Mutating a minibinder against a Bacillota phosphoesterase

The starting design is a helical minibinder of 84 residues. It rests its first and third helices against a patch of loops on the target, a phosphoesterase from Bacillota. No binder here has been made or tested, and all structures and binding outcomes are computed.

Target sequence: MRILVISDTHKRIKHVMDLMEGDHRFDRIFHLGDLVRDAHDIESLFDIPIDYVAGNCDWGEINVPTEKVVFIQGKKILLTHGHHYYVKHGTNMLKALAKKENYDIILYGHTHMAHEEYEGKCLILNPGSISSPRDGVASFGVLNIDEDGKIHTNIARIS

Starting binder: SKKLTKEELEELVDELIDDFSDKIYMLLDIMKAQGFSLEEQRKIIKAFIEAAIKNAESELLRKDLEENLKGFEKRYEVLKKQQQ

The two are predicted to dock like this:
């Protein structure tokens, strides 16, 4: 299963549209918030399953949860924007959560900066912002989970 | 000093709104931990956003802050109904 992981689109989905209109083949999209309206727009433009959560700028999205647990190929995956875990101050709360809840993958956003690390078996990944990077380079995540549950991931940069 | 393009200004305003919204969540977390009622939380956060609107030096920033206030009031109404 090949998953596009995006976050912090902030009213600009041009790069997402370019990816989806190109030769890329994604089975699913995870949108990690800021803004949920962008995820809705993507959903309306493309016939692809999309899971999304509310970020800190999604105040009016009253029916969208701030986090979601998804199971893919036996892997337990947390989708969160990360603002409730204070991710701008580091990933210590996400690391604690990974151990407590036995997550295989935690996907977060909010910082607009790409990041990848492991806490034990748990992959903790931030795709960065595809449209509003704070580290100078727009980015997105690609998550591959094969039939055996083996995880392959990369963060791709848009030059 | 360099003048910002419209696009650069929009990106700066988006960044300021993101940081401001993060501060509101931190303030809400503190107030909840201190035992503030939902109405007390609403009153304080509303005043905080209204002060930011009053002091906004950019029409783009002011408009986005006003949208944040509307979203906050909408969420407050949902939370109030859940208490009842």
């Amino acid at each position: 299963m090949r998953i596009l992981v995006i976050s912090d689109t902030h009213k600009r989905i041009k790069h997402v549209m370019d990816l989806m209109e190109g030769d890329h083949r994604f089975d699913r999209i995870f949108h990690l918030g800021d803004l949920v309206r962008d995820a809705h727009d993507i959903e309306s433009l493309f016939d692809i399953p999309i899971d999304y959560v509310a970020g800190n700028c999604d105040w009016g999205e009253i029916n969208v949860p701030t986090e979601k647990v998804v199971f893919i190929q036996g892997k337990k995956i947390l989708l969160t924007h990360g603002h409730h875990y204070y991710v701008k101050h580091g990933t210590n709360m996400l690391k604690a959560l990974a151990k407590k809840e036995n997550y295989d993958i935690i996907l977060y956003g909010h910082t607009h900066m790409a990041h990848e690390e492991y806490e034990g078996k748990c992959l903790i990944l931030n795709p960065g912002s595809i449209s509003s990077p704070r580290d100078g380079v727009a980015s997105f995540g690609v998550l591959n989970i094969d039939e055996d549950g083996k995880i392959h991931t990369n963060i791709a940069r848009i030059s | 000093s360099k003048k910002l393009t419209k696009e650069e200004l929009e990106e700066l305003v988006d960044e300021l709104i993101d940081d401001f919204s993060d501060k509101i969540y931190m303030l809400l977390d503190i107030m909840k931990a201190q035992g503030f009622s939902l109405e007390e939380q609403r009153k304080i956060i509303k005043a905080f956003i209204e002060a930011a609107i009053k002091n906004a030096e950019s029409e783009l920033l002011r408009k986005d802050l006003e949208e944040n206030l509307k979203g906050f009031e909408k969420r407050y109404e949902v939370l109030k109904k859940q208490q009842q």

On the binder's first helix, Asp14, Asp18 and Asp19 form salt bridges with the target's Arg12, Lys88 and Arg134, while Asp22 hydrogen-bonds to the target's His110. The binder's Ile24, Tyr25, Leu28 and Phe72 gather around the target's Trp59. On the third helix, Asp64 pairs with the target's Lys11, and Arg75 and Val78 lie against its Ile62.

Each trial mutates the parent, meaning the best binder so far, and is compared with it.

Should Arg75Asp be considered a downgrade from the starting design? No, it is a predicted upgrade, and it becomes the parent. Arginine lay against the target's Trp59 and Ile62 and hydrogen-bonded to the backbone of Trp59 and Glu61. Aspartate instead bonds along the backbone of the target's Gly60, Glu61 and Ile62. A short carboxylate is well suited to accepting hydrogen bonds from a loop's backbone amides, which may explain the gain. Elsewhere, the binder's Ser21 and Asn68 pick up contacts with the target's Trp59.

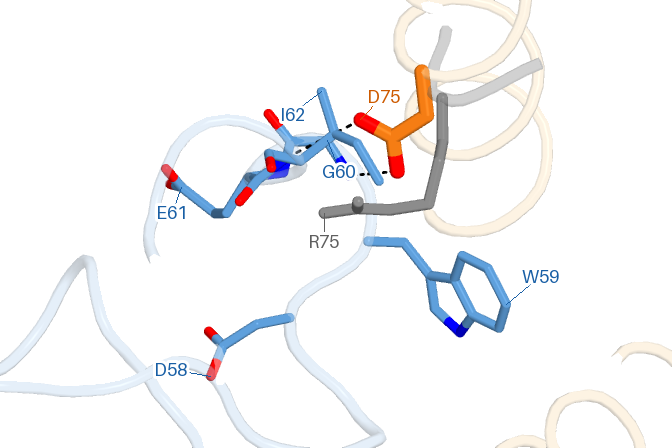
Arg75Asp beside target residues Asp58 to Ile62, with the old side chain gray, the new one orange and the target's residues blue. Only one of the repeated predictions is pictured each time, with dashes for its possible hydrogen bonds; the text counts only contacts that most of the models share.

Quick question: does Asp75Asn make the binder bind the target better? No, it is predicted to bind worse. The variant cannot be placed reliably on the target, so its contacts are unknown. Asparagine is nearly the same shape as aspartate, but swaps an accepting oxygen for a donor group and loses the charge. This suggests that the target's Gly60 to Ile62 backbone prefers a full carboxylate.

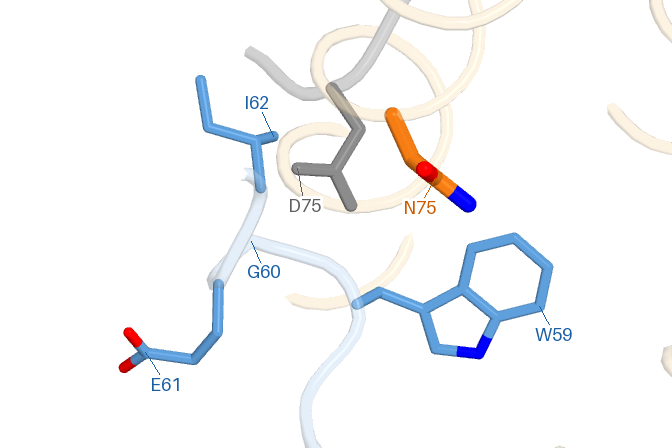
Asp75Asn with the target's Trp59, Gly60, Glu61 and Ile62.

Is the binder expected to bind better with Ser21Tyr/Asp75Ile? No, worse, and again no trustworthy pose emerges. Isoleucine's side chain cannot make the hydrogen bonds that aspartate made to the target's loop. Tyrosine is also far bulkier than the serine that touched the target's Cys57 and bonded to its Trp59. Either change could be responsible.

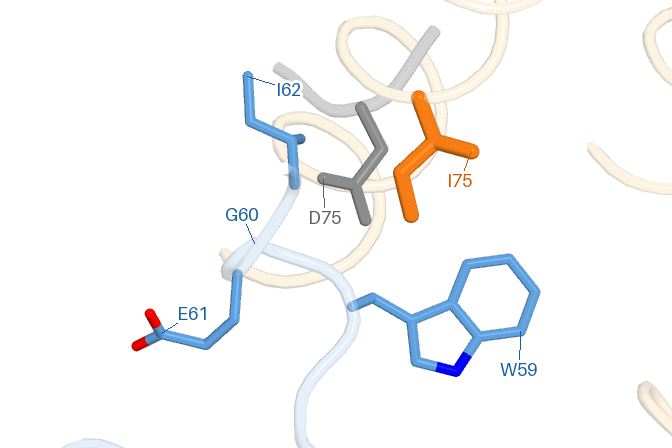
Asp75Ile with the target's Trp59, Gly60, Glu61 and Ile62.

Is Asp22Lys bad news for binding? Yes, the prediction is far worse, with no dependable placement. In the parent, Asp22 forms a salt bridge with the target's Lys88 and a hydrogen bond with its His110. Lysine brings a longer, positive side chain to that spot, probably replacing attraction to the target's Lys88 with repulsion.

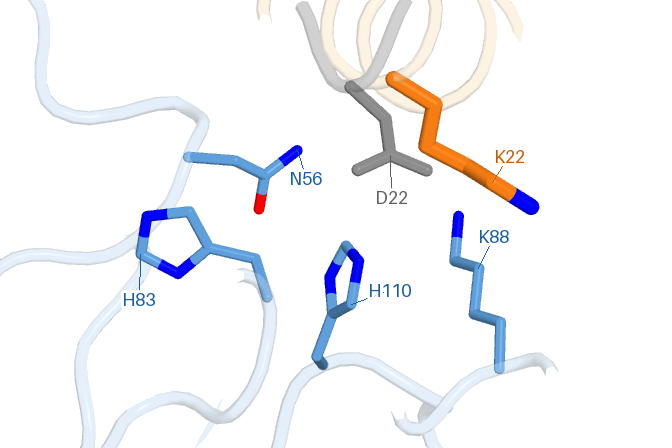
Asp22Lys, laid onto the parent's pose, with the target's Asn56, His83, Lys88 and His110.

Is predicted binding worse or better with Asp18Ser/Lys74Glu? Neither; it is about the same, and the parent stays. Serine keeps a backbone hydrogen bond to the target's Asn56 but gives up aspartate's other contacts, including salt bridges to the target's Lys88 and Arg134. It also removes a negative charge from beside the target's Asp34, so lost attraction and relieved repulsion may cancel. Binder position 74 only grazes the target's Gly60 with either side chain.

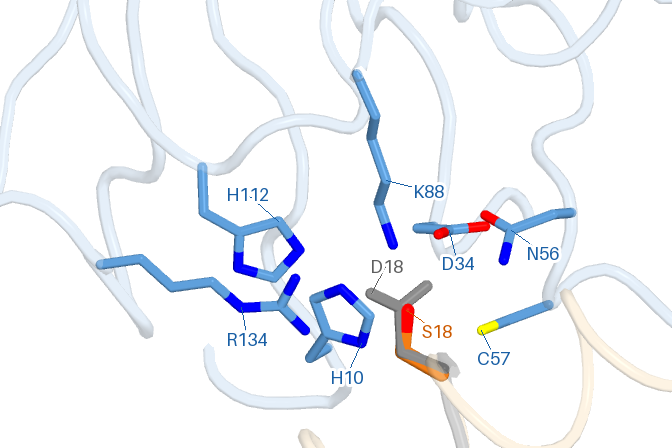
Asp18Ser with the target's His10, Asp34, Asn56, Cys57, Lys88, His112 and Arg134.

Would Asp22Asn/Phe72Trp count as a downgrade? Yes, a large one in the prediction, which leaves the pose uncertain. Asparagine cannot keep the salt bridge to the target's Lys88, and tryptophan needs more room than the phenylalanine that lay against the target's Trp59. The result fits a need for negative charge at binder position 22, though the larger ring could also be to blame.

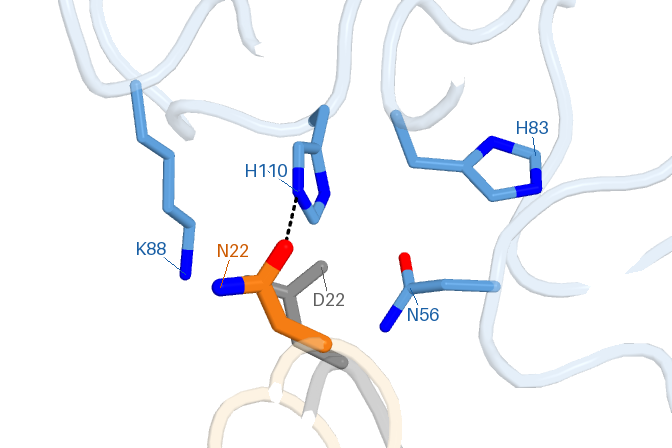
Asp22Asn with the target's Asn56, His83, Lys88 and His110.

Does Ser21Leu/Asp64Gln improve binding? No, computed binding stays about the same, and neither mutation is kept. Leucine trades serine's hydrogen bond for packing against the target's Asn56, Cys57 and Trp59. Glutamine drops the salt bridge to the target's Lys11, and the binder's Asn68 loses touch with the target's Trp59. These changes may offset one another, or each may matter little.

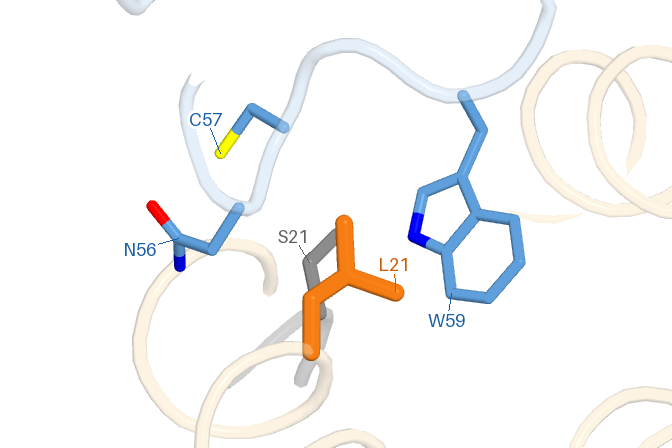
Ser21Leu with the target's Asn56, Cys57 and Trp59.

Does the binder bind the target better with Glu11Ile? No, it is predicted to bind about the same. Neither side chain makes lasting contact with the target from this spot on the first helix, so the added hydrophobic surface seems to have nothing to cover. The parent stays.

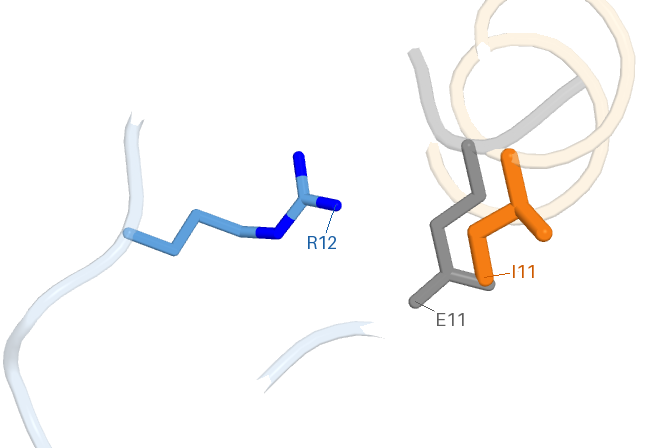
Glu11Ile with the target's Arg12.

Is Lys46Arg/Asn68Val bad news for the binder? No, it is very good news: predicted binding is far better, and this becomes the parent. Position 46, on the second helix, makes no steady target contact before or after. Valine lies against the target's Trp59, as asparagine did, and a nonpolar side chain plausibly suits that ring better than a polar amide. Valine is thus the likelier cause, although it was not tried alone. The gain comes despite a lost salt bridge between the binder's Glu67 and the target's Lys11.

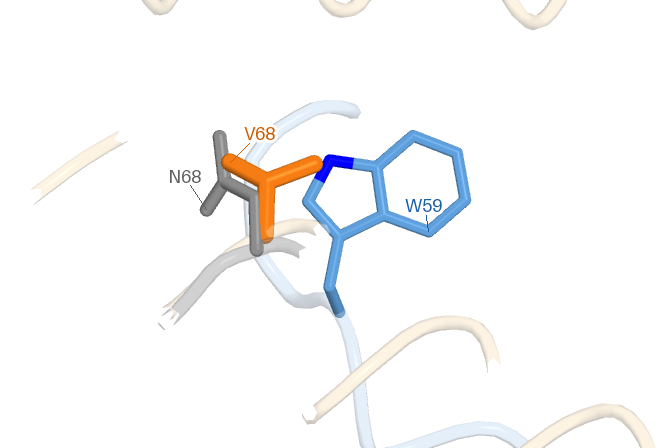
Asn68Val with the target's Trp59.

Is binding worse or better with Ile17Thr/Leu79Met? Worse, by the prediction. Binder position 17 just brushes the target's Cys57 either way. Methionine, however, loses leucine's contact with the target's Ile62, and the binder's Asp75 loses its hydrogen bonds to the backbone of the target's Glu61 and Ile62. The binder's Lys74 now reaches that isoleucine, but a looser hold on the loop is a plausible reason for the decline.

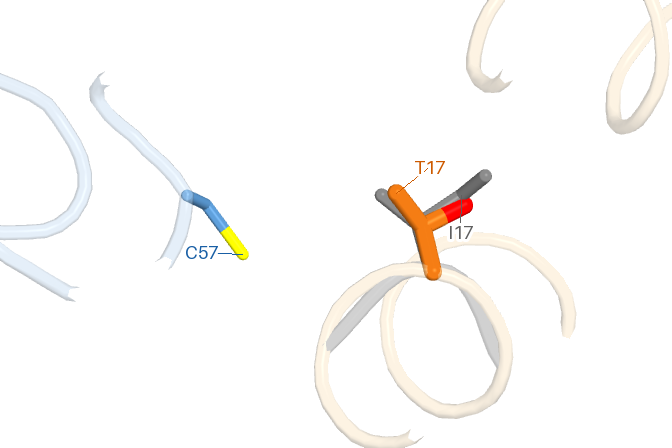
Ile17Thr with the target's Cys57.

Should Asp14Pro/Glu15Phe be considered a downgrade? No, it is modelled as a lateral move, and the parent stays. Proline gives up the salt bridge to the target's Arg12 and touches its His10 instead. Phenylalanine settles against the target's His112 and Arg134, where glutamate only skimmed the arginine. The binder's Glu11 takes over the pairing with the target's Arg12, and its Glu67 regains the target's Lys11, which may make up for the loss.

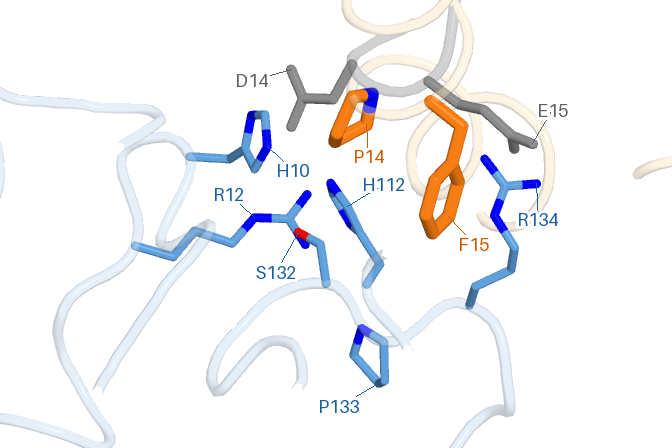
Asp14Pro/Glu15Phe with the target's His10, Arg12, His112, Ser132, Pro133 and Arg134.

Does Val68Phe/Val78Ser make the binder bind better? No, it is expected to bind far worse. Phenylalanine still meets the target's Trp59 and serine its Ile62, but the surroundings shift. The binder's Ser21 loses its packing with the target's Cys57 and Trp59, and the binder's Asp75 loses its bond to the target's Glu61 backbone. The large ring may crowd the tryptophan, serine may cover the isoleucine poorly, or both.

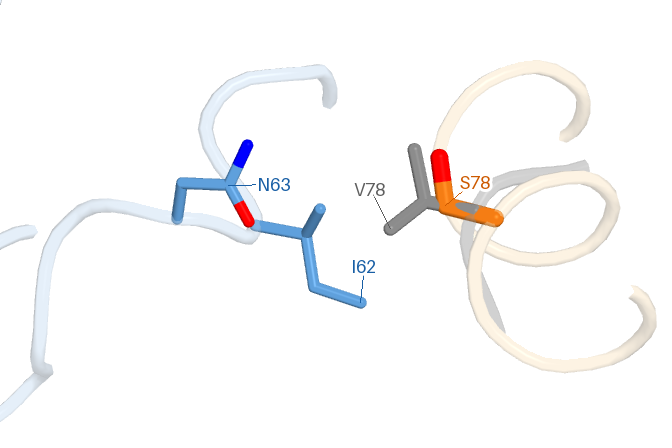
Val78Ser with the target's Ile62 and Asn63.

Is predicted binding better with Ile24Thr/Gly71Leu? No, far worse. Threonine stays against the target's Trp59 but is smaller and more polar than isoleucine. Glycine allowed a backbone-to-backbone hydrogen bond with the target's Gly60, which disappears as leucine presses against the target's Trp59 and Gly60. The side chain may hold the helix away from the loop, though the mutations cannot be judged separately. The binder's Asp22 also loses a hydrogen bond to the target's Asn56, and its Asp64 a salt bridge to the target's Lys11.

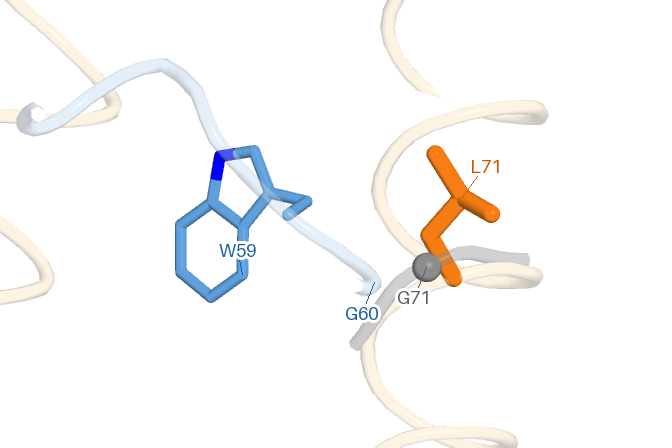
Gly71Leu with the target's Trp59 and Gly60.

Is Lys81Ala bad news for binding? No, the prediction is neither good nor bad, and the parent stays. This position near the end of the third helix has no steady contact with the target as lysine or alanine, so trimming it appears to cost the interface nothing.

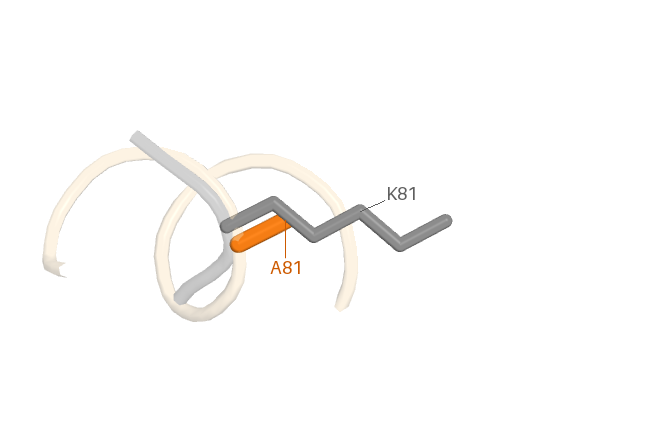
Lys81Ala, with no target residue close enough to be drawn.

Is binding worse or better with Tyr25His/Asp64Glu? It is predicted to be better, and this becomes the parent. Histidine keeps tyrosine's contacts with the target's Asn56, Trp59 and His83, gives up His84, and adds a hydrogen bond to the Asn56 backbone. Glutamate preserves the salt bridge to the target's Lys11 with a longer reach, and the binder's Gln82 gains a hydrogen bond to the target's Asn63. A smaller ring that both packs and bonds is an appealing explanation, but glutamate may contribute too.

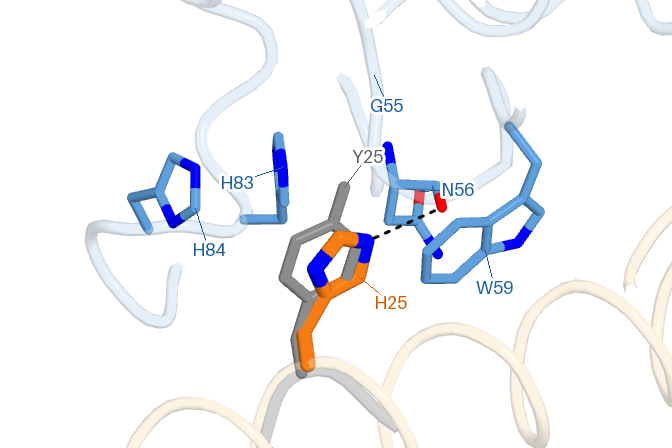
Tyr25His with the target's Gly55, Asn56, Trp59, His83 and His84.

Would Glu15Tyr/Phe48Met be a downgrade? No, it is essentially level in the prediction, and is not carried forward. In this parent, Glu15 forms a salt bridge with the target's Arg134, which tyrosine only brushes. The binder's Asp19 also loses its pairing with the target's Lys88, while position 48 makes no lasting target contact either way. These salt bridges seem to add little.

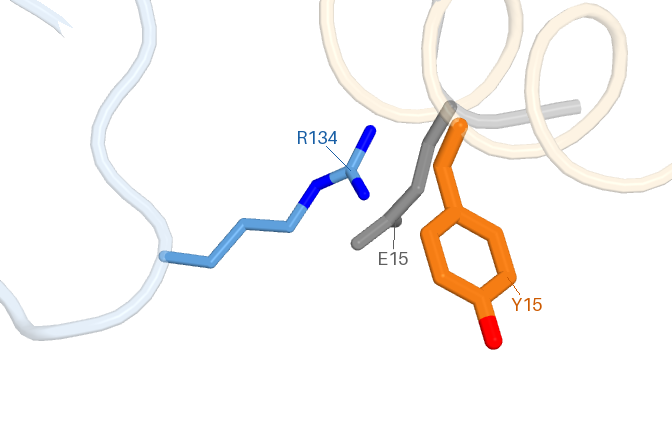
Glu15Tyr with the target's Arg134.

Does Asp22Pro/Ile24Val strengthen binding? No, predicted binding is far worse, and the variant has no reliable pose. Proline cannot supply aspartate's hydrogen bonds to the target's Asn56 and His110 or its salt bridge to Lys88, and it tends to kink a helix. Valine offers the target's Trp59 less surface than isoleucine. Given the earlier trials at binder position 22, proline is the stronger suspect.

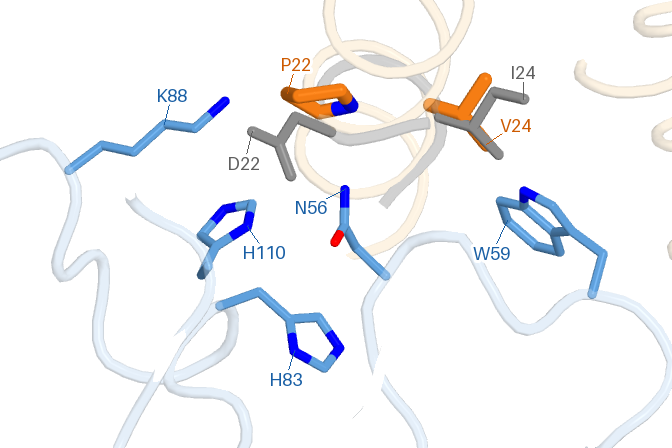
Asp22Pro/Ile24Val, laid onto the parent's pose, with the target's Asn56, Trp59, His83, Lys88 and His110.

Does the binder bind the target better with Asp29His/Glu57Asp? No, the computed result is about the same, and the parent stays. Histidine loses aspartate's hydrogen bond to the target's Tyr86, which therefore looks dispensable. Binder position 57 sits in a loop and has no steady target contact with either acid.

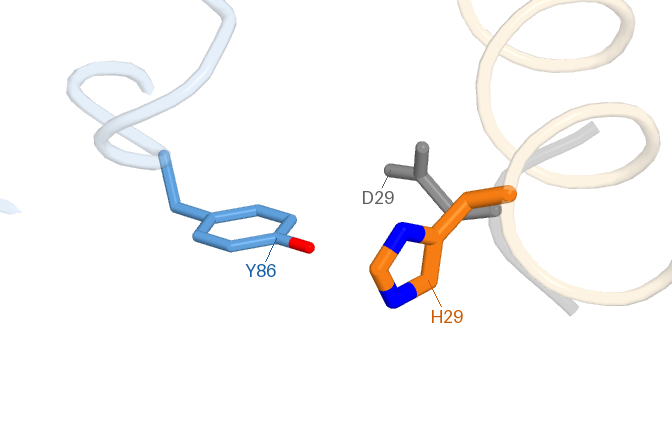
Asp29His with the target's Tyr86.

The best design overall carries Tyr25His/Lys46Arg/Asp64Glu/Asn68Val/Arg75Asp. It is predicted to bind far better than the starting design, with a confidently modelled interface.

Final binder: SKKLTKEELEELVDELIDDFSDKIHMLLDIMKAQGFSLEEQRKIIRAFIEAAIKNAESELLRKELEEVLKGFEKDYEVLKKQQQ

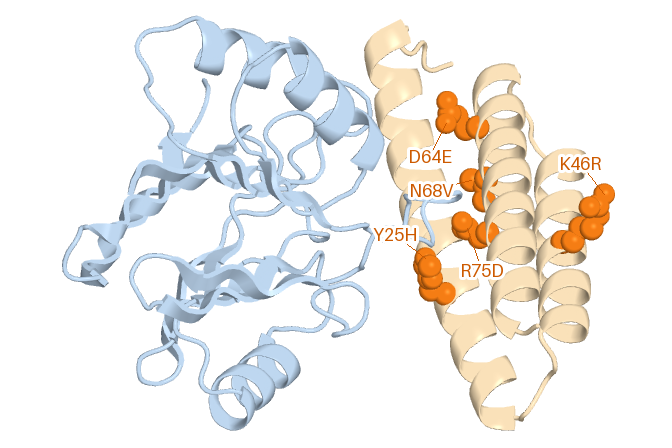
The whole final complex, with the target pale blue, the binder pale orange and the side chains that differ from the start as orange spheres.

The predictions favor a binder with two aspartate anchors. Asp22 engages the target's Asn56, Lys88 and His110, and Asp75 holds the target's backbone from Gly60 to Ile62. Every variant that replaces either one fares worse, including those with asparagine.

They also favor close, mostly nonpolar packing around the target's Trp59, from the binder's Ile24, Val68 and Phe72, with His25 adding a hydrogen bond to the target's Asn56 backbone. The binder's Gly71 lets the third helix approach the target's Gly60, and its Val78 and Leu79 cover the target's Ile62. The evidence for these positions comes from paired mutations, but it argues against extra bulk at 68, 71 and 72 and against small polar side chains at 24 and 78.

Binder positions 11, 14, 15, 18, 29 and 81 appear more forgiving, even where a salt bridge or hydrogen bond is lost. Above all, the predictions favor keeping both aspartates, avoiding positive charge at binder position 22, and fitting snugly around the target's Trp59 to Ile62 loop without crowding it.